Designing a minibinder against a T9SS type A sorting domain-containing protein

The target, from a Balneolaceae bacterium, is: MLKFSAGGEFLYAATQGEGVFRYQLREVVTTSTEPSLDVPKQIRLNQNYPNPFNPSTVIRYSLAQAAMVQLEVFDTSGRKVATLVHRHKAAGEHTVTFDASKLSSGIYLYKLNANGHQISRKMTLVK

The starting minibinder is: DDEFEEALKKYPKIMQEAMRESKKEYEAKGYKRVYFLFRLNDNGNHEFIAFPEKLLEETLKIYLQ

Modelled complex:
């Protein structure tokens, strides 16, 4: 993954499911004056965007601390139709894509499980 | 900025839009540096985490193991 900056320095690092790219990282400058943007205070599951969607959407969630995360999609009968995330995740704001090209139009639930907390939201697939 | 846009071109357009929005949000809050770590996860989904520089080492330990 490439390094970049915008209004300062921004760093990209990418890992593929088949491998990990290691890049020489710039030294991180730490100051005693912390930025106003901090670690999320609580777990949060955002509404997907776009919604309704066709056939891809993005789901954002926040973790207050590192946790084992399960993000799953269910149909209205309660049947699991996809697992989007099942992995240990760092504290921070996360974004994941969902490609529903193989599913039928309808209402689906996506559920976030982390740290003993469970949050669900609805999304609408319109093909 | 030019480097950010060049890096985005490797990803699906919906992910590119999500990254631009995240970058705008951090910049609007006056954040000087924001780091993004991308992954094609084991479930076949593209994902990223956005985090401030103070979490860089901890985040890398989790993802680069």
């Amino acid at each position: 993954m490439l390094k970049f900056s915008a209004g300062g320095e921004f760093l990209y690092a990418a890992t593929q499911g088949e491998g990990v790219f290691r890049y020489q990282l710039r030294e991180v400058v730490t100051t005693s004056t912390e930025p106003s943007l901090d670690v999320p205070k609580q777990i949060r599951l955002n509404q997907n965007y776009p919604n309704p969607f066709n056939p891809s959407t993005v789901i954002r969630y926040s973790l207050a601390q590192a946790a084992m995360v399960q993000l799953e999609v269910f149909d209205t009968s309660g049947r699991k139709v996809a697992t989007l995330v099942h992995r240990h995740k760092a504290a921070g704001e996360h974004t994941v894509t969902f490609d529903a090209s193989k599913l039928s139009s309808g209402i689906y639930l996506y559920k976030l499980n982390a740290n003993g907390h469970q949050i669900s939201r609805k999304m609408t697939l319109v093909k | 900025d030019d480097e950010f846009e060049e890096a985005l071109k490797k990803y699906p357009k919906i992910m590119q839009e999500a990254m631009r929005e995240s970058k705008k949000e951090y910049e609007a809050k006056g954040y000087k540096r924001v780091y993004f770590l991308f992954r094609l996860n084991d479930n076949g989904n593209h994902e990223f985490i956005a985090f401030p520089e103070k979490l860089l080492e901890e985040t890398l330990k989790i993802y680069l193991q």

Every structure here is a model, and every effect on binding comes from a computed interface score rather than a measurement.

1. Q: What does R39G do in the binder's first strand? A: It is predicted to improve binding greatly, and the variant becomes the template, the design that later mutations build on. Arg39 lies against target Thr15 and Arg87, bringing two positive charges together. Glycine only grazes target Glu18 and Gly19, and the binder shifts. Relief of repulsion, crowding or both may explain the gain.

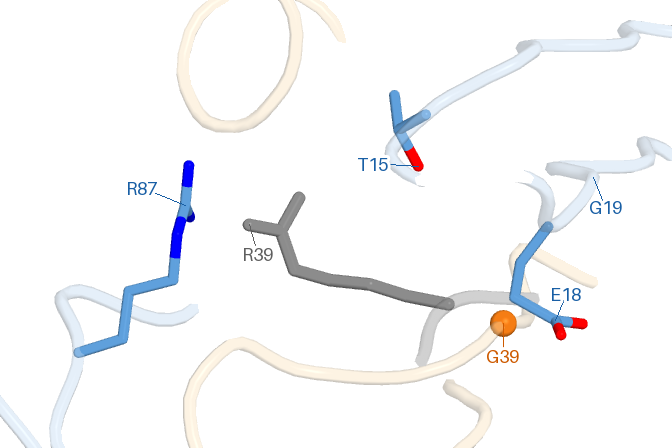
R39G is shown with target Thr15, Glu18, Gly19 and Arg87, with the old side chain gray, the new one orange and the target's residues blue. The close-ups each come from a single predicted structure, whose polar contacts are dashed; the text counts only contacts that most of the models share.

2. Q: How does Y11F fare in the loop after the first helix? A: Predicted affinity is lower, so the template stays. Binder Tyr11 hydrogen-bonds to the backbone of target Gly19. Phenylalanine, lacking the hydroxyl, rests against target Tyr12 as the binder shifts, which suggests that the polar tip is useful.

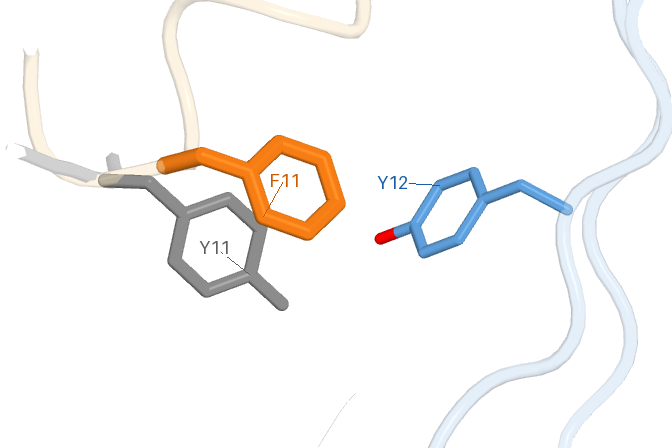
Y11F is shown beside target Tyr12, with the old binder overlaid on the new pose.

3. Q: What follows from F4Y+F36Y+A50G, in the first helix and both strands? A: The combination is strongly disfavored by the calculation and is dropped. Binder Phe4 and Phe36 brush target Tyr23, while Ala50 pairs its backbone with target Glu93. The variant cannot be placed reliably. Added hydroxyls or a more flexible strand could be responsible, but no mutation is tested alone.

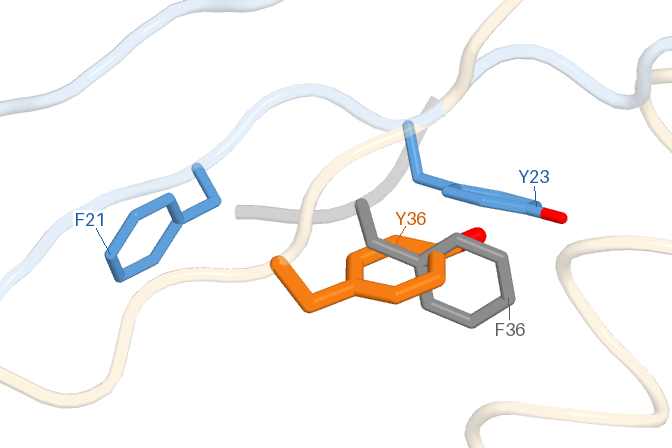
F36Y is shown near target Phe21 and Tyr23, with the variant overlaid on the earlier pose.

4. Q: What is the effect of Y35Q in the first strand? A: The predicted effect is negative, and the template is kept. Binder Tyr35 only skims target Tyr23, and glutamine finds no lasting partner. The binder shifts, losing nonpolar contacts with target Phe21 and Leu11, so the ring may help position the strand.

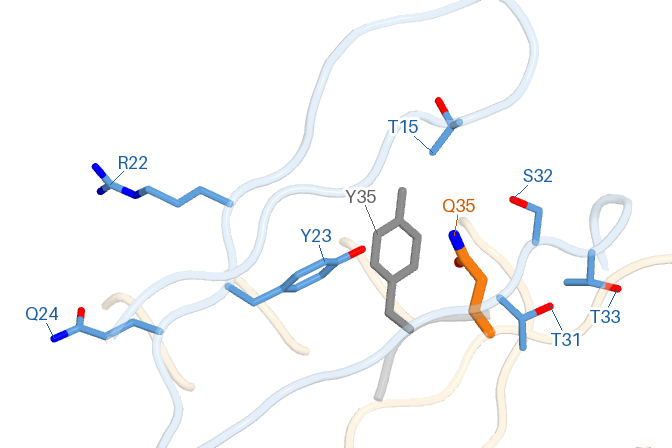
Y35Q is shown with nearby target residues including Arg22, Tyr23 and Gln24.

5. Q: How does F51M compare in the second strand? A: It is inferior by the score and is discarded. Binder Phe51 makes glancing contact with target Leu37, which methionine does not maintain. So small a change in contacts hardly explains the result.

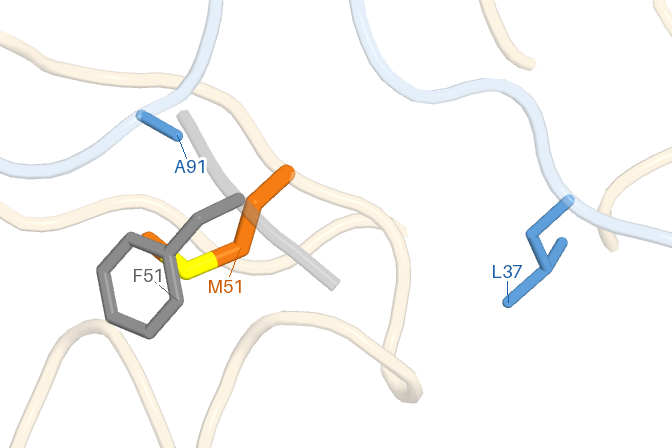
F51M is shown near target Leu37 and Ala91.

6. Q: What happens with A28S in the second helix? A: Predicted affinity is essentially unchanged, and the template stands. Neither alanine nor serine engages the target consistently, so the added hydroxyl seems to matter little, despite a shift in pose.

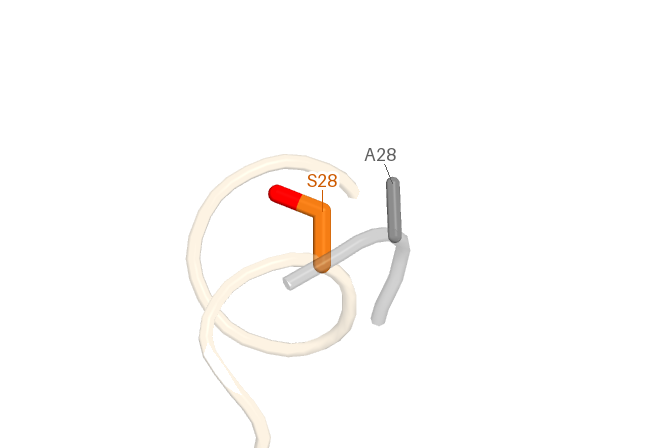
A28S is shown with the old binder overlaid on the new pose and no target residue near enough to draw.

7. Q: What does F38L+H46Y+P52F do across the two strands? A: It is predicted to impair binding severely and is not kept. In the template, binder Phe38 meets target Phe21, His46 hydrogen-bonds to target Thr97 through its backbone, and Pro52 touches target Leu37. No dependable pose emerges for the variant, and the loss cannot be traced to one mutation.

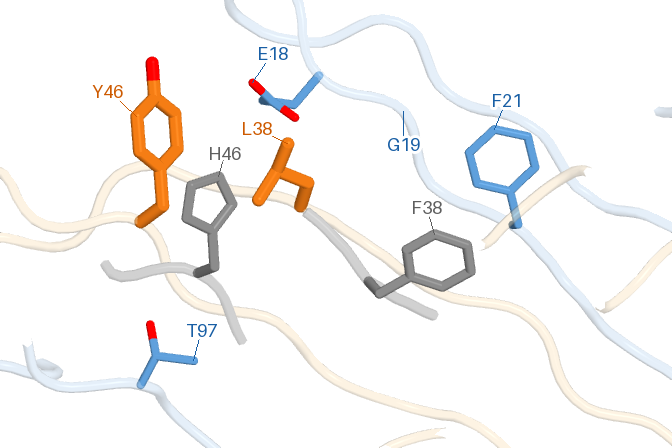
H46Y and F38L are shown near target Phe21 and Thr97, with the variant overlaid on the earlier pose.

8. Q: How does F36Q+N43T+K54F fare, in the first strand and two loops? A: It is far inferior by the score, leaving the template in place. Binder Asn43 lies against target Thr83 and Leu84 and hydrogen-bonds to the backbone of target His86. Threonine retains only the Thr83 contact. Binder positions 36 and 54 touch the target lightly both before and after. The lost bond is a possible cause, though it is not isolated.

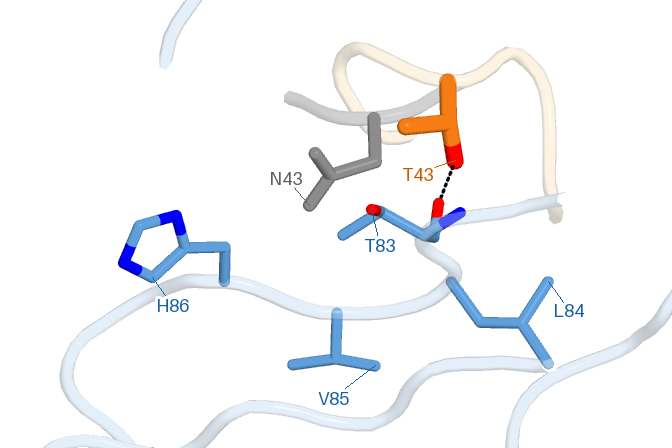
N43T is shown beside target Thr83, Leu84, Val85 and His86.

9. Q: What comes of G39Y in the first strand? A: Predicted affinity falls, so glycine stays. Where glycine hardly meets the target, tyrosine reaches target Thr15 and hydrogen-bonds to target Lys89. These additions bring no net benefit. Since both arginine and tyrosine trail glycine, bulk itself may be unwelcome here.

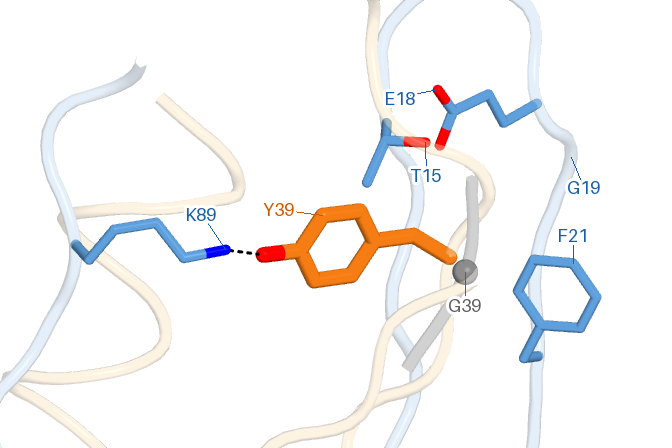
G39Y is shown with target Thr15, Glu18, Gly19, Phe21 and Lys89.

10. Q: What does K23E do in the second helix? A: The predicted effect is neutral, and the mutation is not adopted. Binder Lys23 has no regular partner, whereas glutamate forms a salt bridge with target Arg26. The binder also shifts and its Phe38 leaves target Phe21, so gains and losses may cancel.

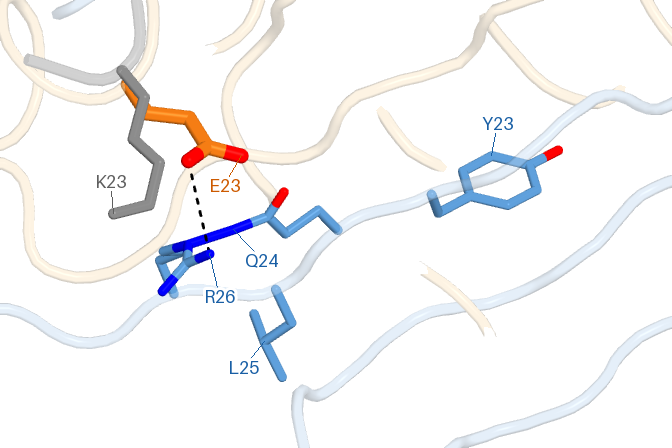
K23E is shown with target Tyr23, Gln24, Leu25 and Arg26.

11. Q: How does M15H+N43L+F48Y compare, in the second helix, the loop between the strands and the second strand? A: The calculation strongly disfavors it, and the template stays. Binder His15 hydrogen-bonds to target Thr97, which methionine simply rests against. Binder Tyr48 keeps phenylalanine's contacts with target Thr95 and adds a hydrogen bond. Binder Leu43 covers target Thr83 to Val85 but lacks asparagine's bond to target His86. That loss echoes step 8, again without isolating a cause.

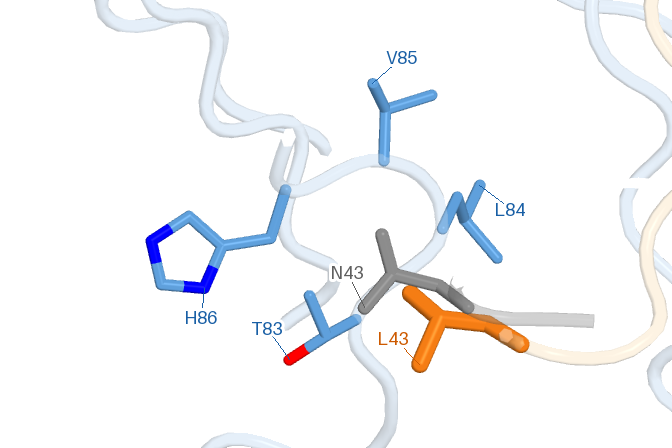
N43L is shown beside target Thr83, Leu84, Val85 and His86.

12. Q: What is the effect of E47S in the second strand? A: Predicted affinity is much lower, and the mutation is rejected. Binder Glu47 forms a salt bridge with target Lys89 and lies against target Val96. With short, uncharged serine, the model finds no reliable placement, suggesting that glutamate's charge and reach anchor this strand.

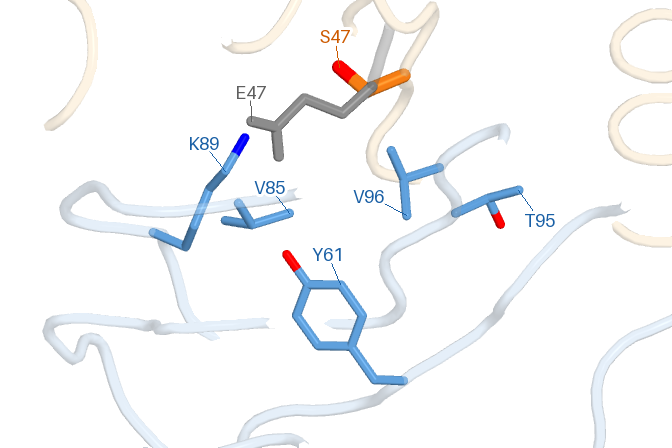
E47S is shown with target residues including Lys89, Thr95 and Val96.

13. Q: What about E47W at the same position? A: It is predicted to impair binding, so glutamate remains. The binder adopts a different pose, with tryptophan against target Ile119 and Arg121 instead of Lys89 and Val96. A large nonpolar surface apparently cannot replace the charge pair.

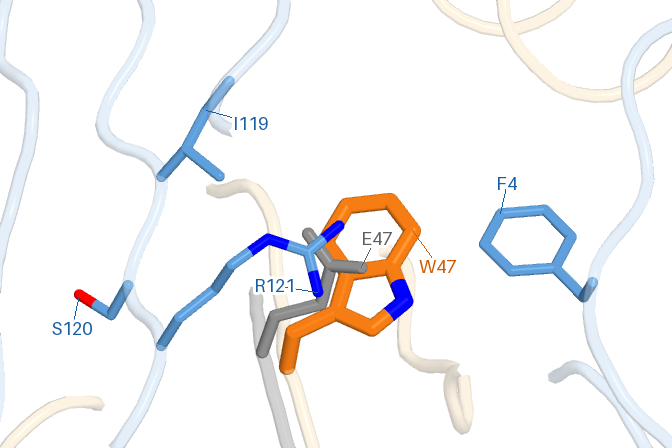
E47W is shown near target Ile119 and Arg121, with the old binder overlaid on the new pose.

14. Q: What follows from K10R+Y31S+E47R, in two loops and the second strand? A: The predicted effect is strongly negative, and all three are dropped. The binder docks differently, with its Arg47 beside the like-charged target Arg121 and the bridge to target Lys89 gone. Binder Ser31 loses tyrosine's contacts with target Pro35 to Leu37, while position 10 remains peripheral. The result fits a need for Glu47, though the other mutations may contribute.

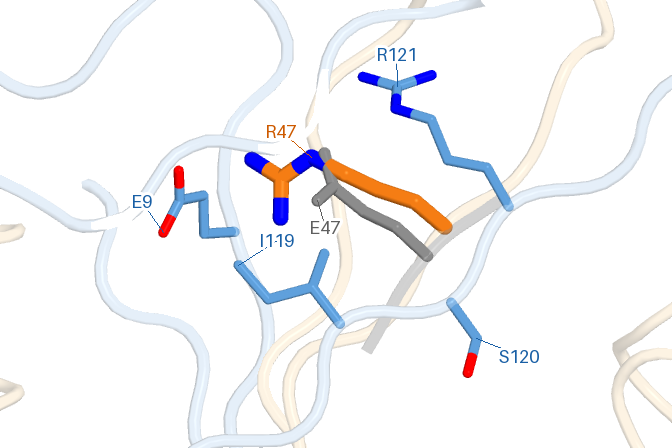
E47R is shown near target Ile119 and Arg121, with the old binder overlaid on the new pose.

15. Q: How does Y63W fare in the third helix? A: It is favored by the calculation and becomes the template. Binder Tyr63 rests on target Ala90, whereas tryptophan meets target Thr15. The binder shifts, and its Gln65 backbone gains a hydrogen bond to target Arg87. The broader ring may seat this helix more snugly.

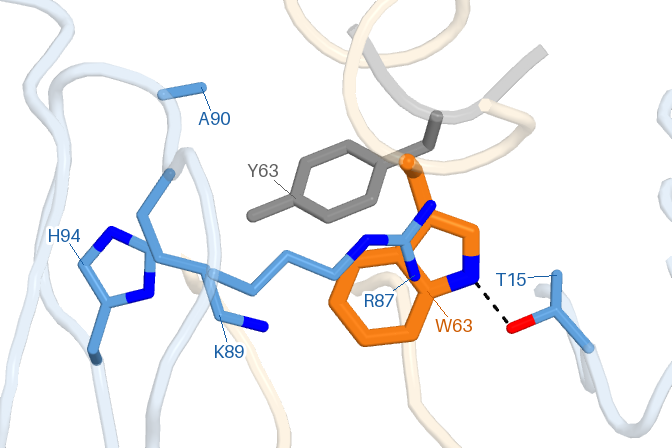
Y63W is shown with target Thr15, Arg87, Lys89, Ala90 and His94.

16. Q: What does Y35F+F38V+L56N do, in the first strand and the loop before the third helix? A: It is superior by the score, and all three mutations are carried forward. Binder Phe35 keeps tyrosine's contact with target Leu11 and adds target Ala13. Binder Val38 still touches target Tyr12, but loses phenylalanine's contacts with target Ala13 and Ala14 and its backbone bonds to Ala13 and Thr15. Binder Asn56 hydrogen-bonds to the backbone of target Glu34, where leucine only brushes target Leu11. As the pose shifts, binder Lys29 gains a salt bridge with target Asp38. No single mutation can be credited.

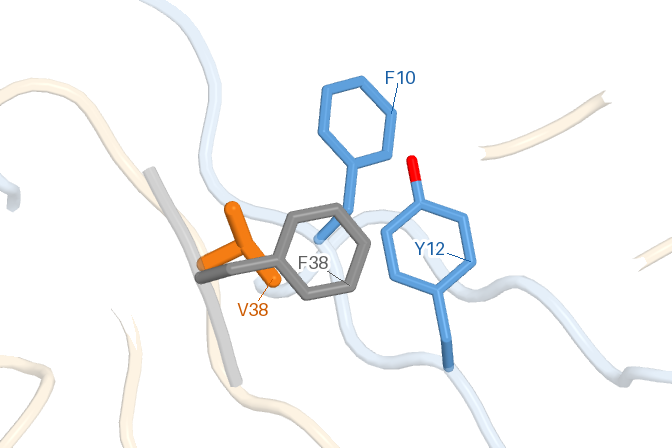
F38V is shown near target Phe10 and Tyr12, with the old binder overlaid on the new pose.

The best design carries Y35F+F38V+R39G+L56N+Y63W, has a confidently modelled interface and is far superior to the start by the score. Its sequence is: DDEFEEALKKYPKIMQEAMRESKKEYEAKGYKRVFFLVGLNDNGNHEFIAFPEKLNEETLKIWLQ

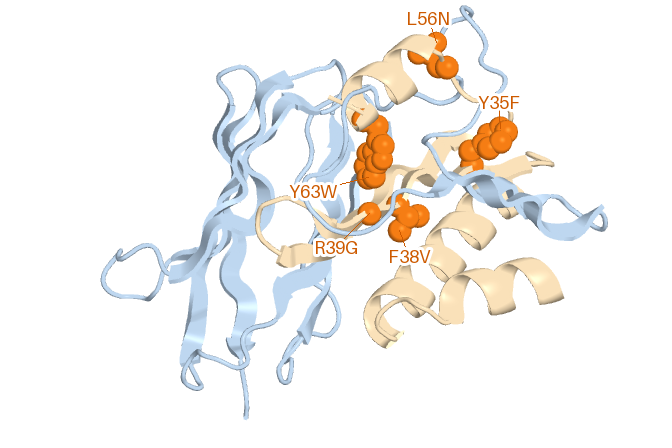
The final complex is shown with the target pale blue, the binder pale orange and the side chains that differ from the start as orange spheres.

The predictions favor a binder that pairs its backbone with two stretches of the target. In the final model, binder residues 32, 34 and 36 bond to target Gln16, Ala14 and Tyr12, while residues 46, 48 and 50 bond to target Thr97, Thr95 and Glu93.

Single mutations give the firmest guidance on binder side chains. The calculation favors glutamate at 47, opposite target Lys89, glycine at 39, tyrosine with its hydroxyl at 11, and phenylalanine at 51. It prefers an aromatic ring at 35, by target Leu11 and Ala13, and tryptophan at 63, which ends up against target Phe4. Binder Asn43, Val38 and Asn56 have support only from combined mutations, while positions 23 and 28 tolerate the replacements tried.

The predictions argue against bulk at binder position 39, especially a positive charge near target Arg87, and against giving up the salt bridge from Glu47. They do not reliably reward an extra hydrogen bond or salt bridge, so each new contact needs weighing against what the rest of the interface loses.